Editing a nanobody against a DUF2442 domain-containing protein

The target is a DUF2442 domain-containing protein from Spirochaetia.

Target sequence: MIQVIQVLPQDNYDVVIYFNNGVIKKYNVGHLVGKGVFKVLEDKKFYRENCTVLNHTLAWTLDGSYDPEHCIDLDPLVLYQEGVVIQDPLEVRA

Starting nanobody, numbered sequentially rather than by an antibody scheme: EVQLVESGGGLVQPGGSLRLSCAASGRTFSKYALAWFRQAPGQEREFVAGISSGSGWRLYADSVRGRFTNSRDNSKNTLYLQMNSLRAEDTAVYYCAALESDFFDGEPPPSEMDYWGQGTLVTVSS

A model of the two together, with the target as the first chain:
């Protein structure tokens, strides 16, 4: 079962996503910004600071409570299938 | 136009689990917002869970939140509903439905959905 274990929001609405199988992908959420529940992402502080893992996937906590029932979350299989494989951006080259 | 076929229904004890599948025909599966509805005898069809096109954003009815998980596999043209901690009140015919536009603004009523499957029966009984 594919799950997200870590997320790193980037300045351009790219989100780096670490999956439980060791694969790392990048997924851009910019096309959602301004649509319905995603209007909150127009605030880049909210986008960066409320981005987290809830329900084993990429999510944004809506009220800062980190309640998995009060968040925007995305299907991890969609993220896995639609994301672009990348190298770990946190690794330091030897 | 899309055709939807549900499967995976059956008899299960309270507290048990079932996984429903909805197979879709068509090359444009990924453009549809998808939903599960259910209808118990003598009741109106009610929204259970939805998943947006594109992003896979998920929405649940309060009665199933935390117990049911909606997901989609666009490579297999399949929508899934994982049902855990089943209760007698979950007994119903479960329908897969598709909408040619998204439902970012909340739960869609049944009248808004463009396409329906024939349903699959889930019975939760001792």
């Amino acid at each position: 079962m594919i799950q997200v274990i870590q997320v790193l929001p980037q300045d351009n609405y790219d989100v780096v996503i670490y999956f439980n199988n060791g694969v790392i992908k990048k997924y851009n959420v910019g096309h959602l910004v301004g649509k319905g529940v995603f209007k909150v992402l127009e605030d880049k502080k909210f986008y960066r600071e409320n981005c987290t893992v809830l329900n084993h996937t990429l999510a944004w906590t809506l009220d800062g409570s980190y309640d998995p029932e009060h968040c925007i979350d995305l299907d991890p299989l969609v993220l896995y299938q639609e994301g672009v494989v990348i190298q770990d951006p946190l690794e330091v080259r030897a | 136009e899309v055709q939807l076929v549900e499967s995976g229904g059956g008899l299960v004890q309270p507290g048990g689990s079932l996984r429903l599948s909805c197979a879709a025909s068509g090359r444009t599966f990924s453009k549809y917002a998808l939903a599960w509805f259910r209808q118990a005898p003598g009741q109106e069809r009610e929204f259970v869970a939805g998943i947006s096109s594109g992003s896979g954003w998920r929405l649940y009815a309060d009665s199933v939140r935390g117990r049911f998980t909606n997901s989609r596999d666009n490579s297999k043209n399949t929508l899934y509903l994982q049902m855990n901690s089943l209760r007698a009140e979950d007994t119903a015919v479960y329908y897969c439905a598709a909408l040619e536009s998204d439902f970012f603004d909340g739960e869609p009523p049944p009248s808004e959905m463009d396409y329906w499957g024939q349903g699959t029966l889930v019975t939760v009984s001792s």

All structures and binding outcomes here are computed, not measured.

1. The first design changes G to P at position 54 in CDR2, plus F to L at position 104 and D to N at position 105 in CDR3. Originally, F104 rests against target K35 and F38, G54 grazes target Y27 and V78, and D105 grazes target G36. Modeling suggests that the binder loses affinity. No reliable pose emerges, and no single edit can be blamed. The starting nanobody remains the incumbent, the best design so far and the base for further edits.

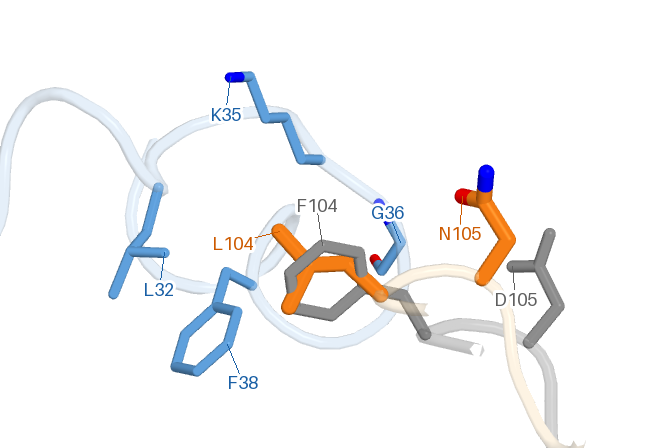
F to L at position 104 and D to N at position 105, with old side chains gray, new ones orange, and target L32, K35, G36 and F38 blue. Each close-up shows one of several predicted models, with close polar atoms joined by dashes; the text follows the consensus of the predictions, so the two can differ.

2. This design combines G to E at position 54, S to D at position 55 and G in place of F at position 104. S55, in CDR2, lies against target L32 and L74. Once these edits are made, the binder is predicted to grip far more loosely than the incumbent. Its placement is uncertain, but putting a charge beside leucines and removing an aromatic ring could both be costly.

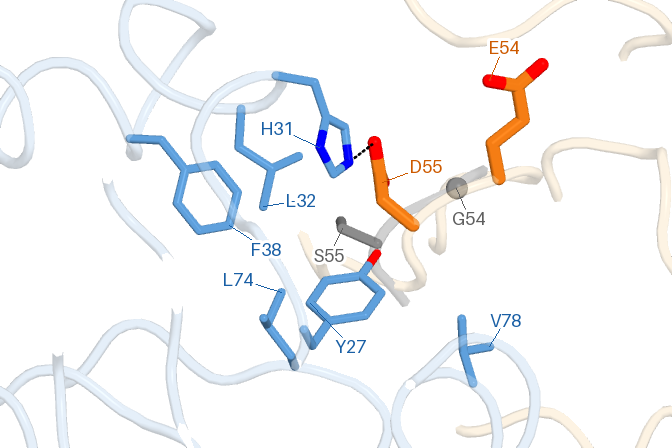
S to D at position 55 and G to E at position 54, with target Y27, L32 and L74.

3. Swap G to D at position 54 alone, beside target Y27 and V78, and the binder ends up much weaker in the prediction. There is no trustworthy pose; a carboxylate may be poorly accommodated among these largely nonpolar neighbors.

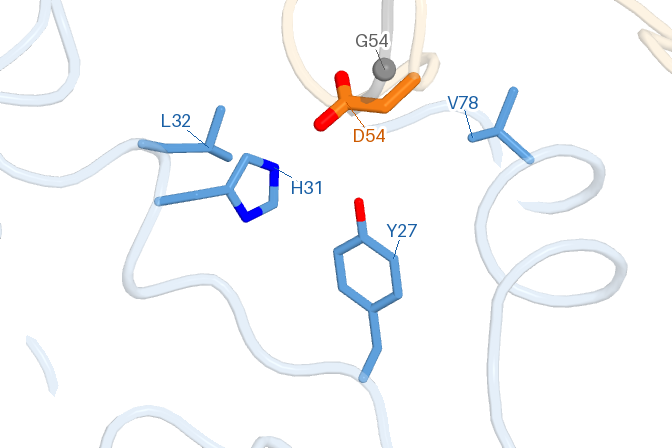
G to D at position 54, laid onto the incumbent's pose, with target Y27 and V78.

4. Next comes R to Y at position 58 in CDR2. The arginine forms a salt bridge and a backbone hydrogen bond with target D73, and leans on target D75. Engineered into the incumbent, the edit greatly loosens predicted binding. The new contacts are unresolved, but tyrosine cannot supply the positive charge that probably suits this acidic patch.

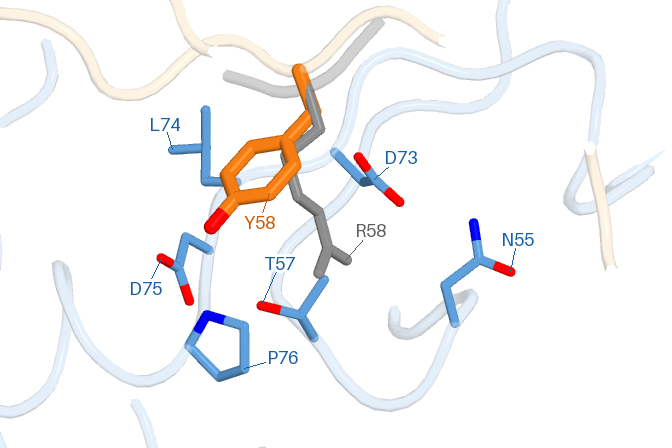
R to Y at position 58, laid onto the incumbent's pose, with target D73 and D75.

5. F to L at position 104, now alone, replaces the ring that meets target K35 and F38. The edit sharply weakens modeled binding and leaves no dependable pose. Leucine is hydrophobic but may lack the flat face this site needs. The loss is milder in design 1, which includes this edit, for reasons the contacts do not reveal.

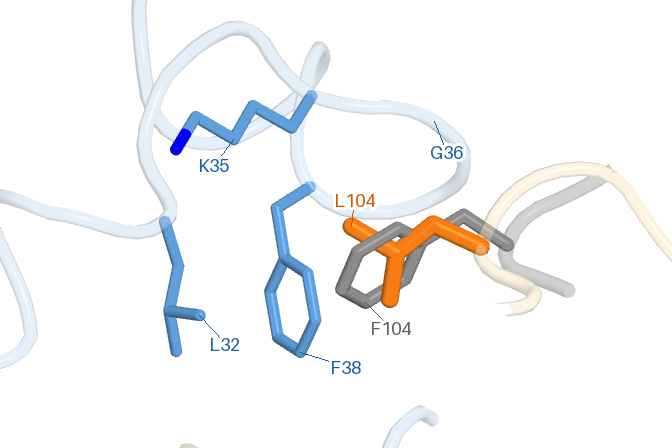
F to L at position 104, with target K35 and F38.

6. G to Y at position 54 puts a ring where glycine only brushes target Y27 and V78. The predicted consequence for complex formation is a loss, though smaller than with aspartate. Without a settled pose, one can only guess that neutral bulk is less disruptive here than negative charge.

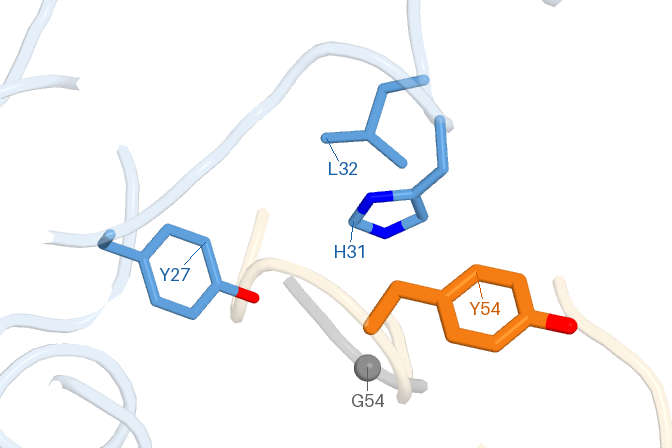
G to Y at position 54, with target Y27, H31 and L32.

7. F to V at position 104 offers target K35 and F38 a short, branched side chain in place of the ring. Modeling suggests that the binder loses affinity, and its position is unclear. Valine does less harm than the larger leucine, so size alone cannot explain the results; both may miss aromatic packing.

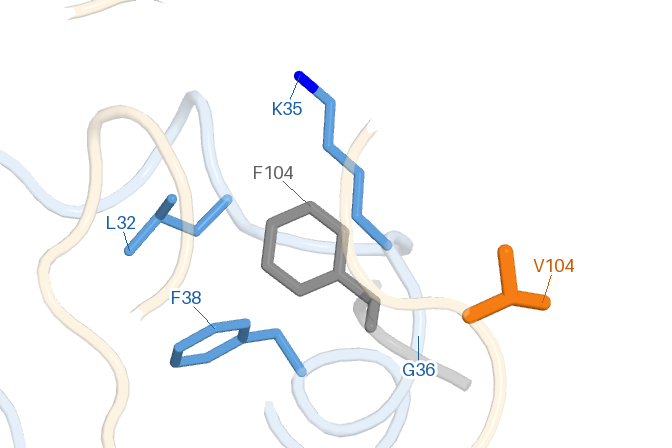
F to V at position 104, with target K35 and F38.

8. W to F at position 57 shrinks a CDR2 ring that sits against target V37, F38 and I72. Once the edit is made, the binder is expected to grip more tightly than the incumbent. F57 keeps the same partners, while binder F104 gains contact with target L32. The smaller ring may let both loops settle better on this hydrophobic surface. This design becomes the incumbent.

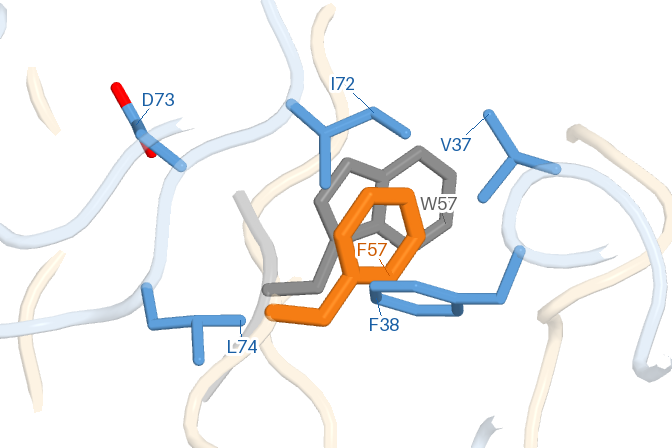
W to F at position 57, with target V37, F38 and I72.

9. This design combines G to H at position 54, F to R at position 57 and D to S at position 105. In the incumbent, G54 makes a backbone hydrogen bond to target Y27, F57 covers target V37, F38 and I72, and D105 skims target G36. Swap these in and the predicted binder ends up far weaker, with no clear pose. Arginine on a hydrophobic patch is a plausible cause, but it is not tested alone.

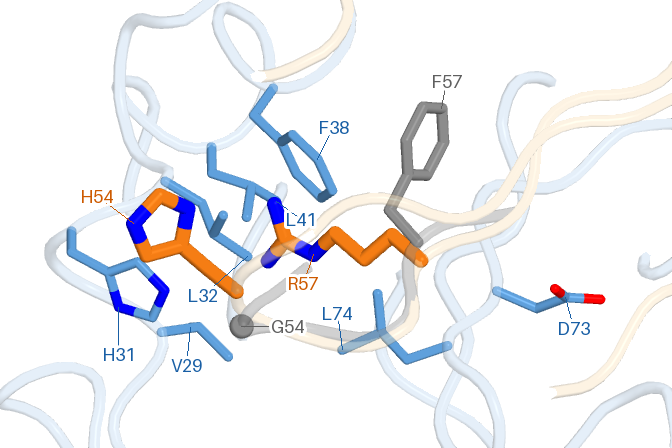
F to R at position 57 and G to H at position 54, laid onto the incumbent's pose, with target H31, F38 and L74.

10. R to H at position 58 replaces the salt-bridge partner of target D73. Engineered into the incumbent, it loosens computed binding severely. No pose is reliable, but histidine is shorter and mostly neutral, so, like tyrosine, it probably forfeits the charge pairing.

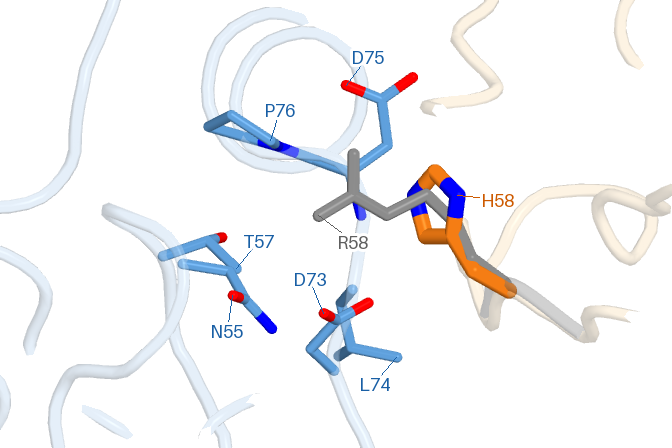
R to H at position 58, laid onto the incumbent's pose, with target D73 and D75.

11. I to L at position 51 moves a branch in the CDR2 side chain that touches target D75. The edit greatly weakens predicted binding. No dependable contacts are available to explain so large an effect; isoleucine's shape may help support the loop.

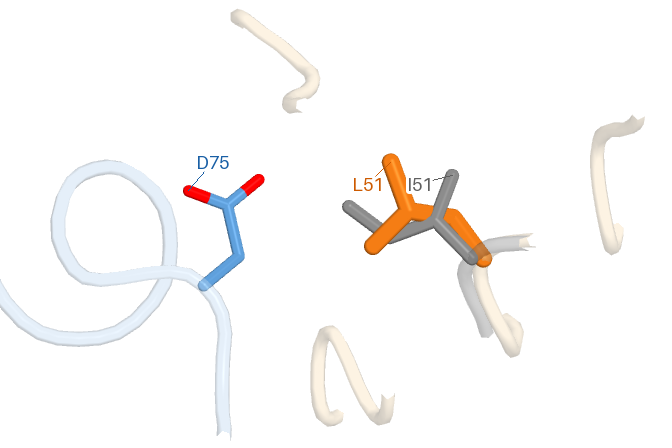
I to L at position 51, with target D75.

12. Here the edits are I to Y at position 51, G to F at position 56 and F to I at position 57. I51 touches target D75, G56 bonds to it backbone to backbone, and F57 meets target V37, F38 and I72. The modeled consequence for complex formation is a large loss, without a credible pose. The new rings could crowd CDR2, although the edits' effects cannot be separated.

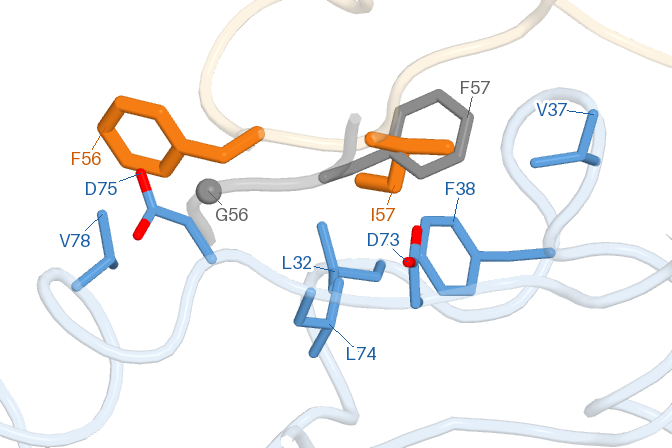
F to I at position 57 and G to F at position 56, with target V37, F38 and D75.

13. S to I at position 55 replaces a small polar residue that, in the incumbent, contacts target L32. Modeling suggests that the binder gains affinity. I55 reaches target Y27 and L74 as well as L32, probably filling hydrophobic space that serine leaves open. The new incumbent carries I55 and F57.

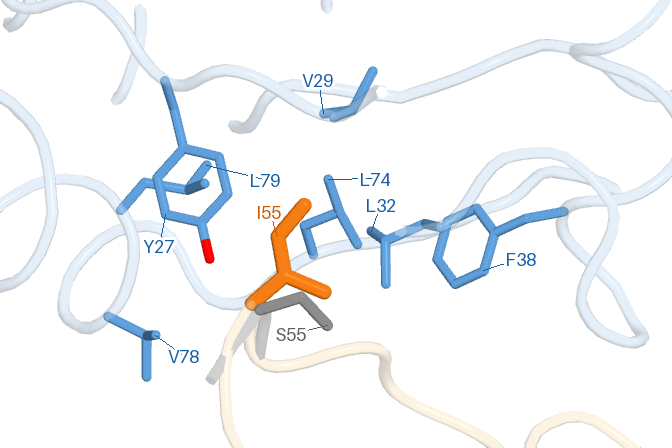
S to I at position 55, with target Y27, L32 and L74.

14. G to I at position 54 adds a branched side chain where glycine now grazes target Y27, V78 and E82. With this edit made, the binder is predicted to hold on far more loosely than the incumbent. I54 only brushes target Y27 and H31, perhaps restricting the loop while gaining little packing in return.

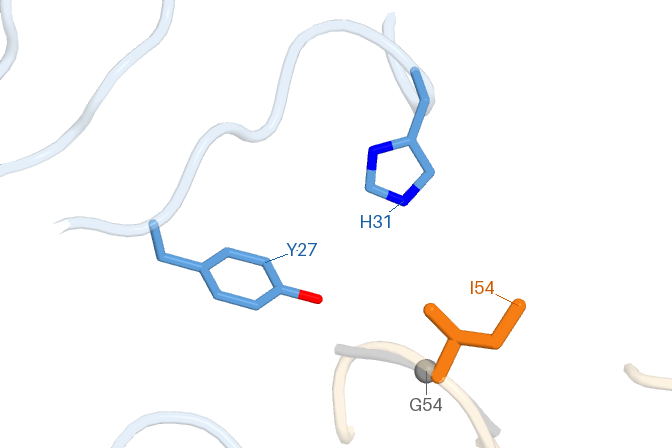
G to I at position 54, with target Y27 and H31.

15. G to L at position 56 alters the residue whose backbone hydrogen-bonds to that of target D75. Swap it in and the binder ends up much weaker in the model. The pose is undetermined, but a side chain may obstruct the close approach of the two backbones.

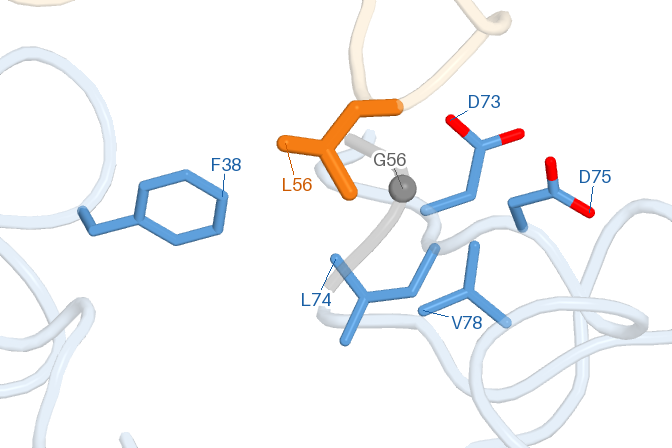
G to L at position 56, with target L74, D75 and V78.

16. G to H at position 56 brings a polar ring to the same backbone contact with target D75. Built into the incumbent, it drastically loosens predicted binding, again without a reliable pose. Since polar and nonpolar replacements fare alike, glycine's smallness or backbone freedom is probably what matters.

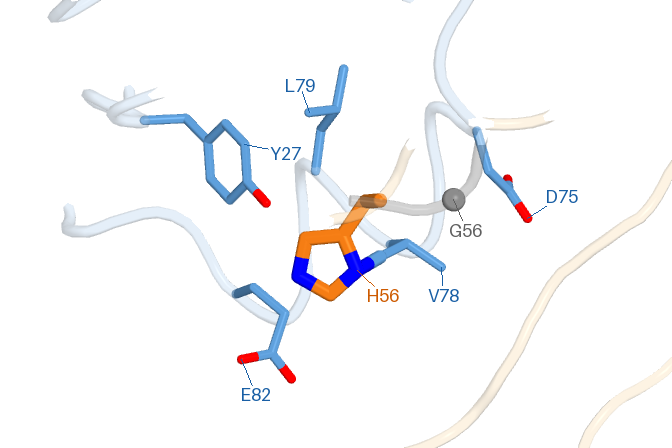
G to H at position 56, with target D75, V78 and L79.

17. This design joins G to I at position 54 with S to R at position 101 and P to L at position 108. G54 lightly touches target Y27, V78 and E82, while the two CDR3 residues have no steady target contact. Together the edits strengthen predicted binding. Binder I54 now rests on target H31, I55 gains target L79, and D105 settles against target G36. R101 and L108 make no steady contact either, yet I54 alone is harmful in design 14, so one or both may act indirectly, perhaps by reshaping CDR3. All three edits pass into the incumbent.

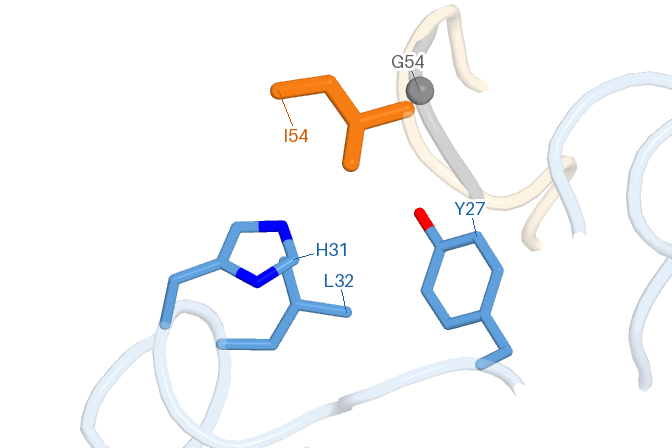
G to I at position 54, with target Y27, H31 and L32.

18. T replaces I at position 55, where isoleucine nestles among target Y27, L32, F38, L74 and L79. The computed consequence for complex formation is a large loss. T55 no longer reaches F38 or L79. Binder R58 also loses its packing against target D73, and binder N74 its backbone hydrogen bond to target Q81, although I54 gains one to target Y27. The smaller, more polar threonine probably underfills this hydrophobic site.

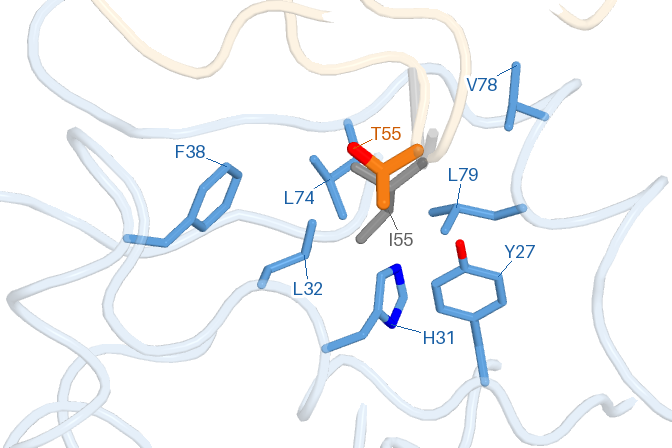
I to T at position 55, with target Y27, L32, F38, L74 and L79.

19. F to I at position 104 changes a residue that contacts target L32, K35 and F38 and shares a backbone hydrogen bond with target V37. Modeling suggests that the binder loses much of its affinity. I104 keeps that bond and F38 but gives up L32 and K35, and binder D105 stops pressing on target G36. As with leucine and valine, an aliphatic group seems unable to replace the ring.

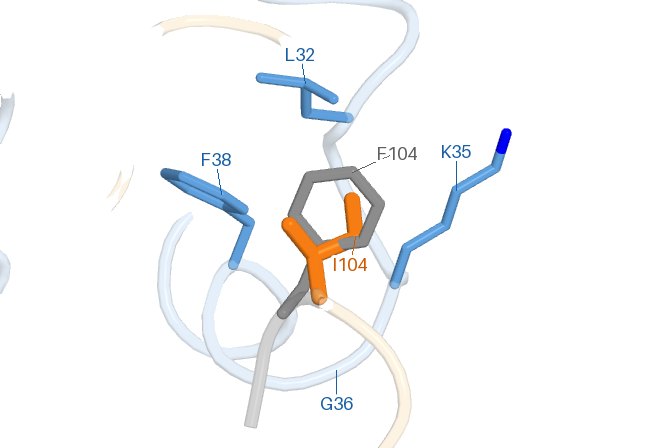
F to I at position 104, with target L32, K35 and F38.

The best design overall is design 17, carrying I54, I55, F57, R101 and L108. It is predicted to bind far better than the starting nanobody, and its interface is modeled with confidence.

Final sequence: EVQLVESGGGLVQPGGSLRLSCAASGRTFSKYALAWFRQAPGQEREFVAGISSIIGFRLYADSVRGRFTNSRDNSKNTLYLQMNSLRAEDTAVYYCAALERDFFDGELPPSEMDYWGQGTLVTVSS

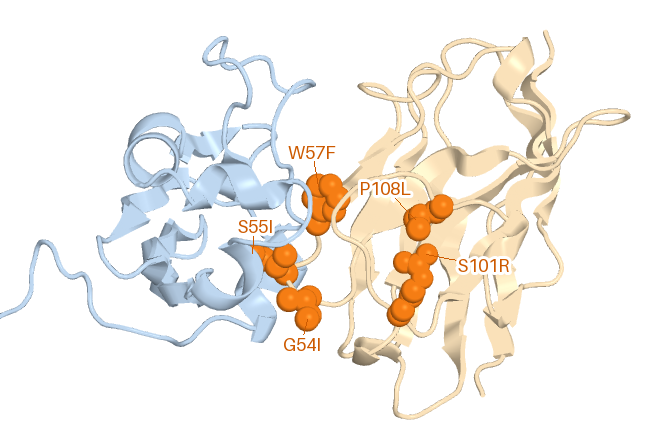
The whole final complex, with the target pale blue, the binder pale orange, and side chains that differ from the start as orange spheres.

The predictions favor a binder that covers the target's hydrophobic surface while pairing with its acidic loop. For the hydrophobic surface, they favor isoleucine at binder position 55, among target Y27, L32, F38, L74 and L79, and phenylalanine at positions 57 and 104, both against target F38. For the loop at target D73 and D75, they favor isoleucine at 51, glycine at 56 for backbone pairing, and arginine at 58 for the salt bridge. The binder's framework adds contacts that no edit tests: R65 with target E69, R72 with target D75 and V78, D73 with target L77 and Q81, and N74 with target Q81.

The predictions argue against small polar residues at binder position 55, added bulk at 56, loss of the charge at 58, aliphatic residues at 104, and even leucine at 51. Position 54 depends on context: every lone replacement tried is unfavorable, and isoleucine is favored only in the design that also carries R101 and L108.